The target was the UPF0102 protein FCK90_01675 from Micrococcaceae.

Target sequence: MNISQRSPAAGRPNPRQVLGEAGERLAAEYLERRGARILASNWRAAPSRHGVGGELDLVALIGHRIVAVEVKTRSGSGFGHPLEAITASKLRRLHLLLAAWAREQGETGRERRVDAVAVTVTPKGGGELIVRIQHRPGLG

Starting binder: KRLRVIIEEFDDEEEEEISEVFEKAMDLFFDEDADEEEKKRRAKKILEELEKFSKFARLAAIVAFLIVREELEEEEEE

Modelled complex:
Amino acid sequence: MNISQRSPAAGRPNPRQVLGEAGERLAAEYLERRGARILASNWRAAPSRHGVGGELDLVALIGHRIVAVEVKTRSGSGFGHPLEAITASKLRRLHLLLAAWAREQGETGRERRVDAVAVTVTPKGGGELIVRIQHRPGLG
Amino acid sequence: KRLRVIIEEFDDEEEEEISEVFEKAMDLFFDEDADEEEKKRRAKKILEELEKFSKFARLAAIVAFLIVREELEEEEEE
């Protein structure tokens, strides 16, 4: 097994991670075109500093609210499947993370909200594909 | 059948133009006859064509391409 190196499928670049990043950038651009201001992307909390661990995909100013936006980018392997619901546990963590971000930024006086954006590619027929972006404000 | 990218947020002209670039990218990806140097040259031209579009259109096309590519690589069949 002594061979010139090809990058095998088990190699380091993870196509799903690249897709996720592209989807997040697309969601950010979508929101900005609708008047949002992106305040942070891929913000990672430090448990020792923030008292909570995890990551926020996007933080945006939408109207008067500071909004954590969870971005879901679907591959074709999930064709036709509904947007996966964010669990109550995940939603609670997103709120905790957003509160931590707001404290760090001195934005604790603003109303906060958690949203989702789904970026999907679906068949339209005739060999065409639709890129669709769905924004769900206020997950709870 | 031709693969086209339809972005509901764009007008018909921009959709058609970006879809043509998307099709070129797919043709390049599946071209088994081109050598590596030719593929690099064609890829560079495709990237230059993408520069004419808004950031939103470019990102949408990239996301569509990555999704299609991921599906085909999971099957690993032609």

Every structure and binding outcome here was computed, and nothing was tested at the bench.

The first step combined p.Arg4Tyr and p.Phe56Tyr, for a predicted loss against the starting design, our initial reference. The binder's Arg4, in strand 1, had lain against target Glu128 and paired its backbone with Leu129. Its Phe56, in helix 3, had sat among target Leu26, Glu29, Tyr30, Arg33 and Ile133. The variant could not be placed reliably, and neither change could be singled out.

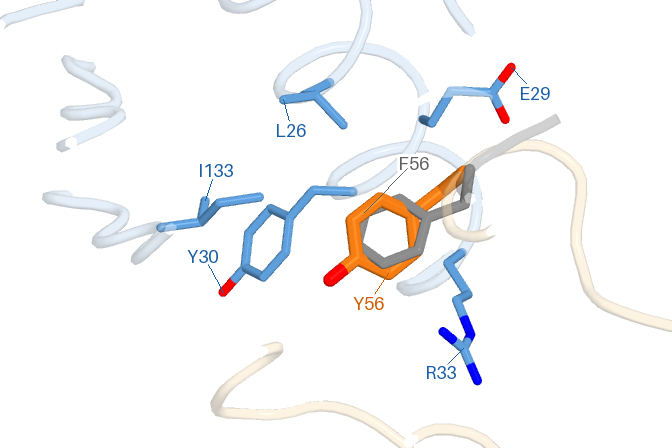
The p.Phe56Tyr change beside target Leu26, Glu29, Tyr30, Arg33 and Ile133, with the old side chain gray, the new one orange and target residues blue. The close-ups each come from a single predicted structure, whose polar contacts are dashed; the discussion ignores those that don't recur across predictions.

With p.Arg4Asn and p.Leu66Met, the binder was predicted to bind worse. Its Leu66 had covered Val18 and Leu19 on a target helix. Asparagine is a poor strand former and methionine is more flexible than leucine, so either might have cost something, but the pose was too uncertain to tell.

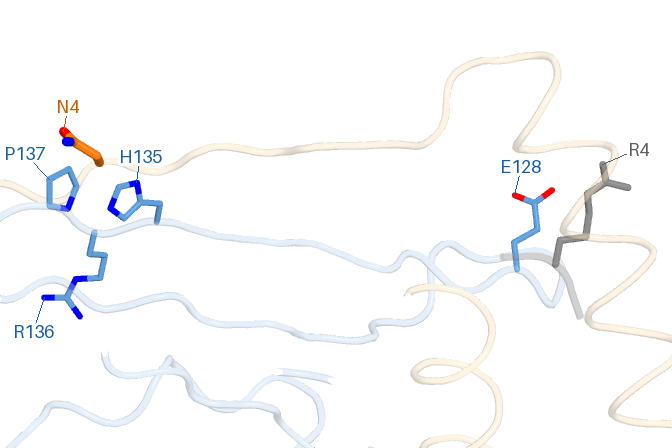
The p.Arg4Asn variant laid onto the earlier pose, with target Glu128, His135, Arg136 and Pro137.

Pairing p.Arg4Phe with p.Phe56Asp produced a large predicted loss. Again no dependable pose emerged. A carboxylate in place of the ring would have faced target Leu26 and Glu29, plausibly a poor match, although the strand change may have contributed.

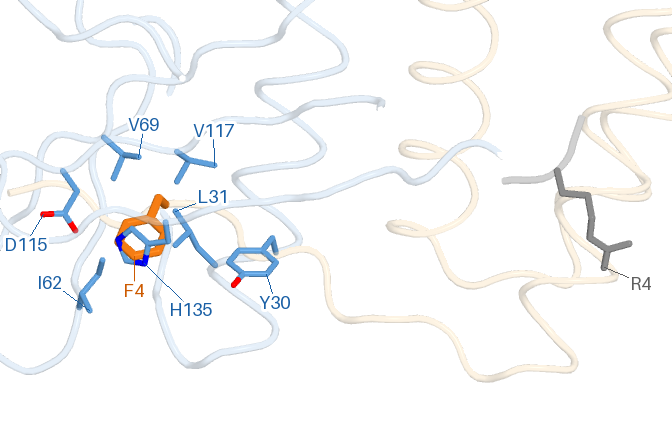
The p.Arg4Phe variant laid onto the earlier pose, with target residues including Tyr30, Leu31, Val117 and His135.

Next came p.Ala60Trp and p.Ile67Val, and a predicted loss. In binder helix 3, Ala60 had touched target Leu26, while Ile67 had met Leu19, Ser75 and Val121. Tryptophan might have crowded a site occupied by a methyl group, but the model gave no trustworthy arrangement to inspect.

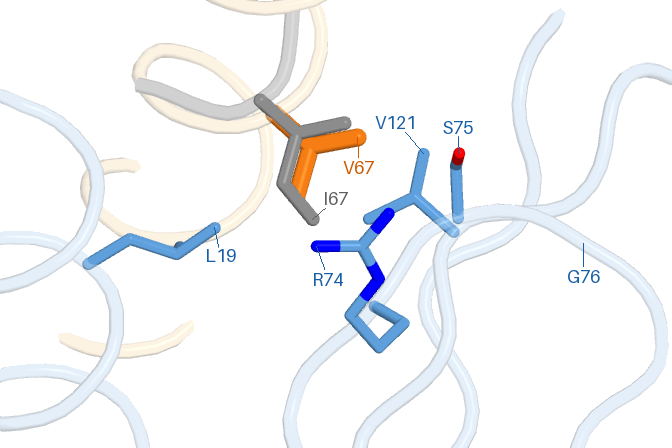
The p.Ile67Val change near target Leu19, Ser75 and Val121.

The single change p.Glu71Arg left predicted binding about level. Late in helix 3, the glutamate had only grazed target Ser75, Gly76 and Ser77. Arginine rested on Ser75, while binder Glu8 lost its packing with target Ile130. Tolerance of a charge reversal suggested a peripheral position.

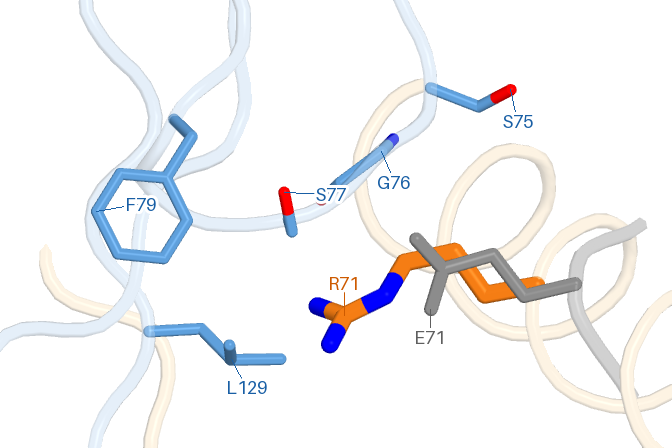
The p.Glu71Arg change near target Ser75, Gly76 and Ser77.

Together, p.Ile6Val and p.Glu71Ile made no appreciable predicted difference. Valine gave up the contact with target Lys124 but kept Glu128, Ile130 and the backbone hydrogen bonds to Leu129 and Val131, as suits another beta-branched strand former. Binder Ile71 found no lasting partner.

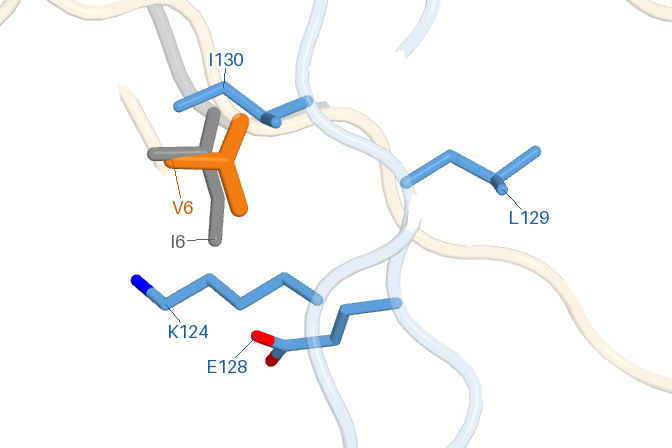
The p.Ile6Val change with target Lys124, Glu128, Leu129 and Ile130.

Predicted binding was also unmoved by p.Ser54Asp. This binder loop residue went from brushing target Arg33 to forming a salt bridge with it. Exposed ion pairs often barely repay the cost of shedding water, which may have been the case here.

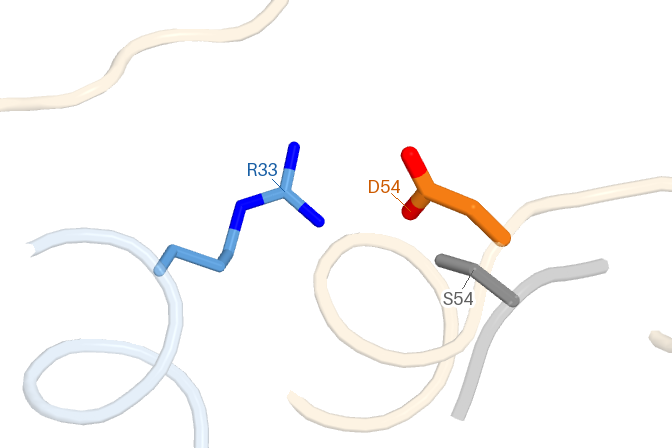
The p.Ser54Asp change beside target Arg33.

The step with p.Glu9Ala and p.Glu71Ser was predicted to be neutral. Alanine removed the binder loop's contact with target Tyr30 and its salt bridge to Arg34, and Ser71 made no stable contact. Binder Glu8 also left target Ile130, while binder Arg4 and Phe22 picked up target Gly127 and Leu129, respectively. The bridge appeared dispensable, unless those additions compensated.

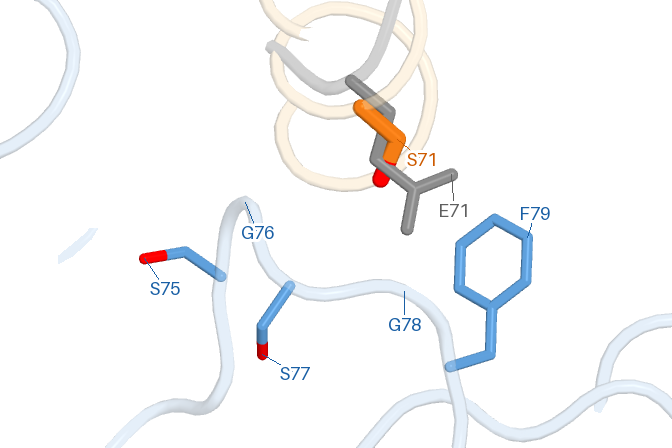
The p.Glu71Ser change near target Ser75, Gly76, Ser77 and Phe79.

Combining p.Glu71Ile with p.Glu73Ala gave neither a predicted gain nor a loss. Ile71 merely skimmed target Arg74, and binder position 73 stayed clear of the target with either side chain. The contact from binder Glu8 to target Ile130 dropped out again. The starting design remained the reference.

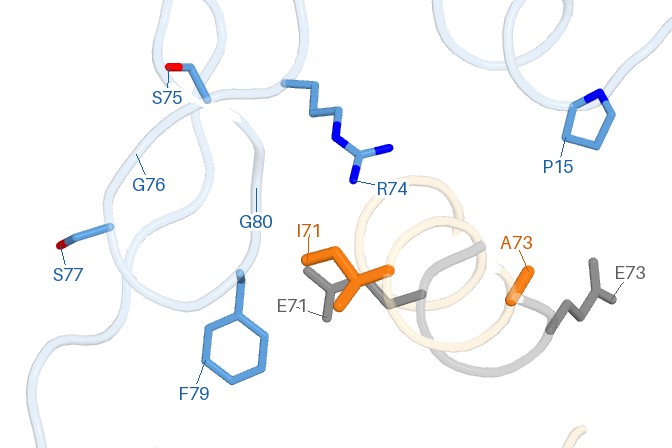
The p.Glu71Ile and p.Glu73Ala changes with target Pro15, Arg74, Ser75 and Ser77.

On its own, p.Ile67Val brought a predicted gain and became the reference. Valine kept the same target partners, Leu19, Ser75 and Val121, with one carbon fewer. Binder Arg4 added a backbone hydrogen bond to target Gly127, and Phe22 of binder helix 1 reached target Leu129, though binder Ile6 lost target Ile130. Both additions had appeared in a neutral step, so they hardly explained the gain; perhaps the smaller side chain simply seated better. The result also pointed to Trp60 as the source of the earlier paired loss.

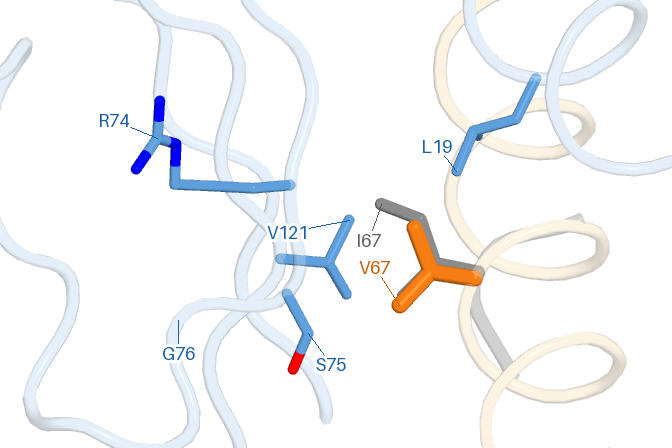
The p.Ile67Val change against target Leu19, Ser75 and Val121.

After p.Leu3Gln, the binder was predicted to bind much as the reference did. This loop residue, just before strand 1, traded target Gly127 for Leu129, and binder Ile6 recovered target Ile130. A hydrophobic side chain seemed unnecessary here.

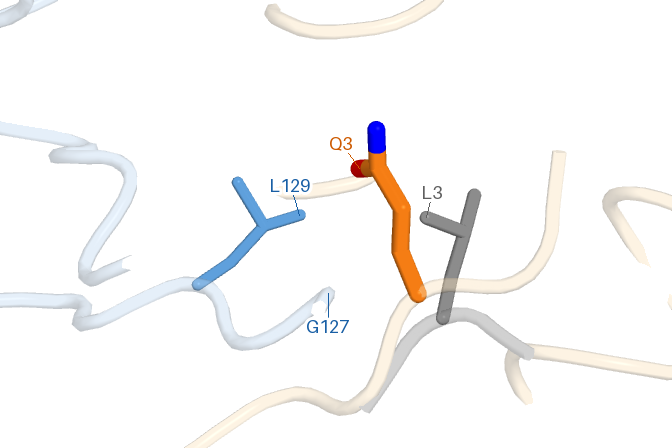
The p.Leu3Gln change near target Gly127 and Leu129.

A large predicted gain followed p.Ile7Phe and p.Phe56Leu, and both entered the reference. In the loop after binder strand 1, Ile7 had touched target Val131, whereas phenylalanine covered Ile133 as well. Leu56 released that same Ile133 while keeping target Leu26, Glu29, Tyr30 and Arg33. The changes may therefore have been complementary, with the smaller leucine making room for a ring arriving from the other side, but neither was tried alone. Binder Ile6 regained target Ile130, and binder Glu8 lost its salt bridge to target Arg132.

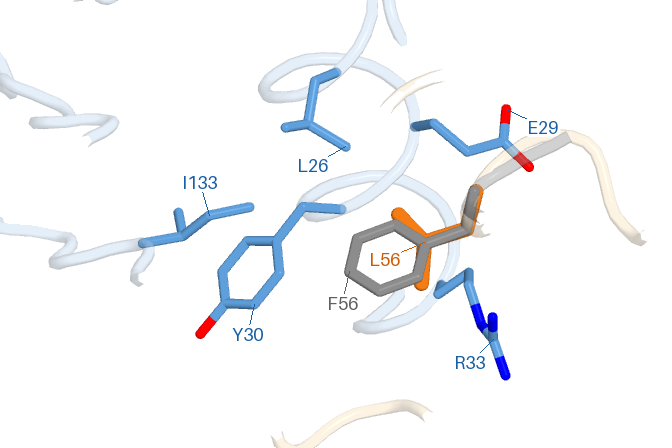
The p.Phe56Leu change among target Leu26, Glu29, Tyr30, Arg33 and Ile133.

The helix 3 pair p.Val63Ile and p.Val68Thr was predicted to bind far worse. Isoleucine met the same target residues as valine, Ala22 and Leu26, whereas threonine largely lost Val68's hold on target Leu129. Crowding at 63 or a hydroxyl on a greasy surface at 68 could have been responsible, though the modest contact differences did not account for so large a drop.

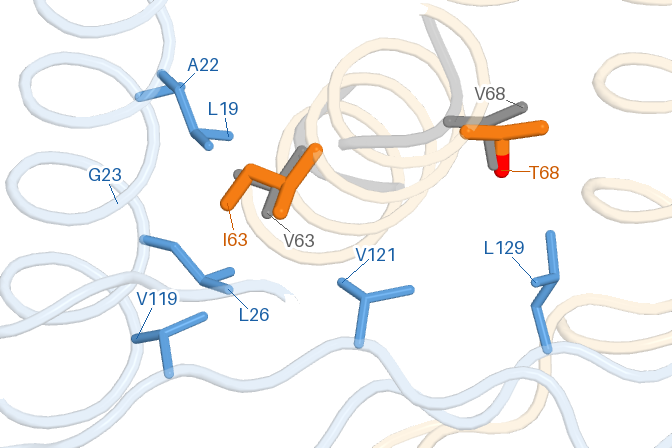
The p.Val63Ile and p.Val68Thr changes with target residues including Ala22, Leu26 and Leu129.

Tried alone, p.Ile6Val had no clear predicted effect. Packing on target Glu128 and Ile130 survived, as did backbone pairing with Leu129 and Val131, so isoleucine's extra carbon apparently added little.

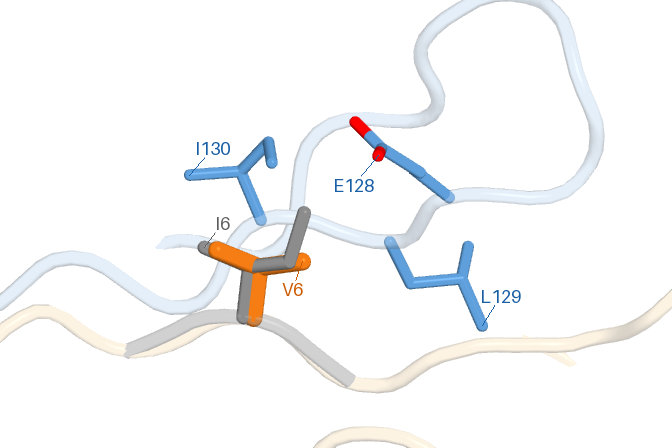
The p.Ile6Val change beside target Glu128, Leu129 and Ile130.

With p.Ala60Val and p.Glu70Ile, the design was predicted to bind better, and it replaced the reference. Ala60 had by now been only in glancing contact with target Leu26 and Val131, and valine packed against both. Ile70 exchanged a salt bridge to target Arg16 for packing on Pro15, Arg16 and Leu19, while binder Leu56 slipped off target Leu26. Both changes added nonpolar contact, a likely source of the gain, though their shares were unresolved. Position 60 seemed to have room for valine but not tryptophan.

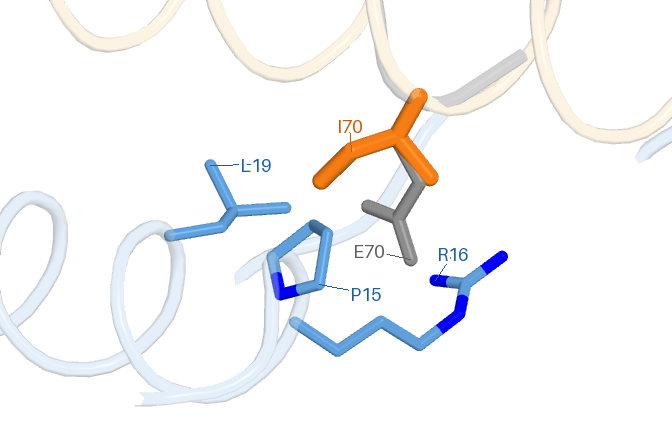
The p.Glu70Ile change against target Pro15, Arg16 and Leu19.

On this reference, p.Leu3Gln left the prediction essentially unchanged. Leucine had rested on target Gly127, and glutamine only brushed Gly127 and Leu129, consistent with a loosely held edge.

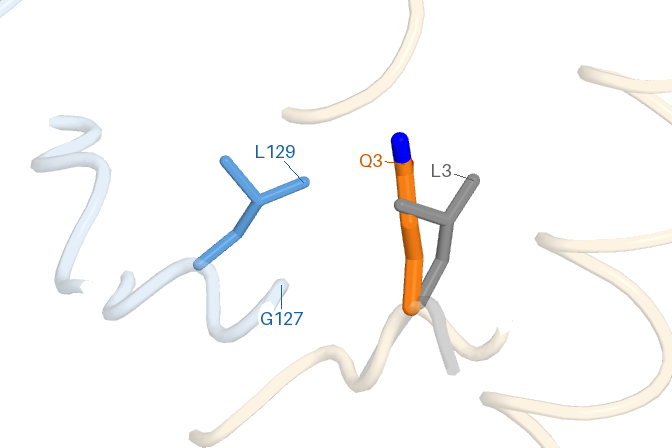
The p.Leu3Gln change with target Gly127 and Leu129.

Repeating p.Ile6Val likewise gave a predicted tie. Valine preserved the packing and backbone bonds along the target strand, and binder Arg4 picked up target Glu128 without evident benefit.

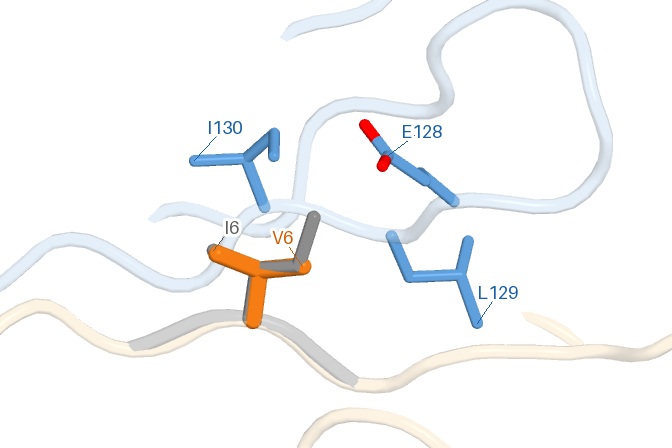
The p.Ile6Val change along target Glu128, Leu129 and Ile130.

Introducing p.Ile6Tyr with p.Glu9Arg led to a predicted loss. Tyrosine moved from target Glu128 toward Arg132, keeping Ile130 and the backbone bond to Val131 but losing that to Leu129, which paired with binder Arg2 instead. Binder Leu3 and Arg4 shifted from target Gly127 to Leu129 and Ile130, respectively, and binder Phe7 left target Val131. The strand seemed to have slid, perhaps to accommodate the ring. Arg9 also lost the bridge to target Arg34. Since alanine had been tolerated there, strand displacement or repulsion between the arginines was the likelier explanation.

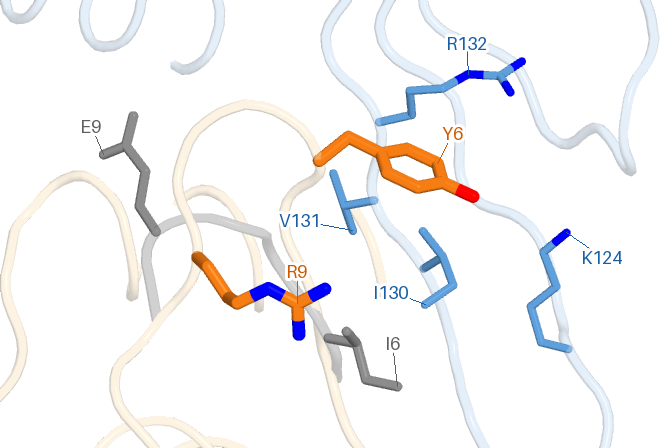
The p.Ile6Tyr and p.Glu9Arg changes with target Lys124, Ile130, Val131 and Arg132, the old binder laid onto the new pose.

The best design thus carried p.Ile7Phe, p.Phe56Leu, p.Ala60Val, p.Ile67Val and p.Glu70Ile. It was predicted to bind far better than the start, with a confidently modelled interface.

Final binder: KRLRVIFEEFDDEEEEEISEVFEKAMDLFFDEDADEEEKKRRAKKILEELEKFSKLARLVAIVAFLVVRIELEEEEEE

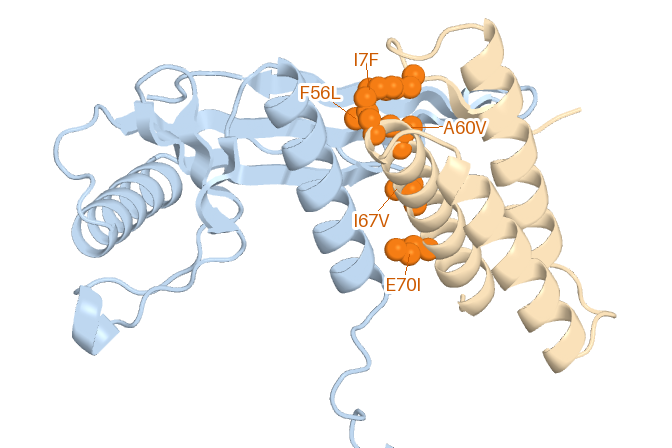
The whole final complex, with the target pale blue, the binder pale orange and side chains differing from the start as orange spheres.

For this target, the predictions favored a binder with a paired strand and a closely fitted hydrophobic helix. Binder Arg4 and Ile6 supplied backbone bonds to target Gly127, Leu129 and Val131. Isoleucine or valine served at 6, followed by Phe7 over target Val131 and Ile133. Arg4 was worth keeping, as every replacement accompanied a predicted loss, though none was made alone.

Along helix 3, the preference was for aliphatic side chains of moderate size. Leu56 lay by target Glu29 and Arg33; Leu59, Val60 and Val63 surrounded target Leu26; Leu66, Val67 and Ile70 gathered around target Leu19; and Val68 joined Phe22 on target Leu129. Salt bridges from binder Glu9, Lys55 and Glu74 to target Arg34, Glu29 and Arg16 lined the rim, but adding or removing rim bridges showed little predicted effect, and binder positions 3, 54, 71 and 73 tolerated the changes tried.

The predictions argued most directly against great bulk at binder position 60. They also disfavored, as parts of paired changes, tyrosine or aspartate at 56, methionine at 66, isoleucine at 63 with threonine at 68, and tyrosine at 6 with arginine at 9.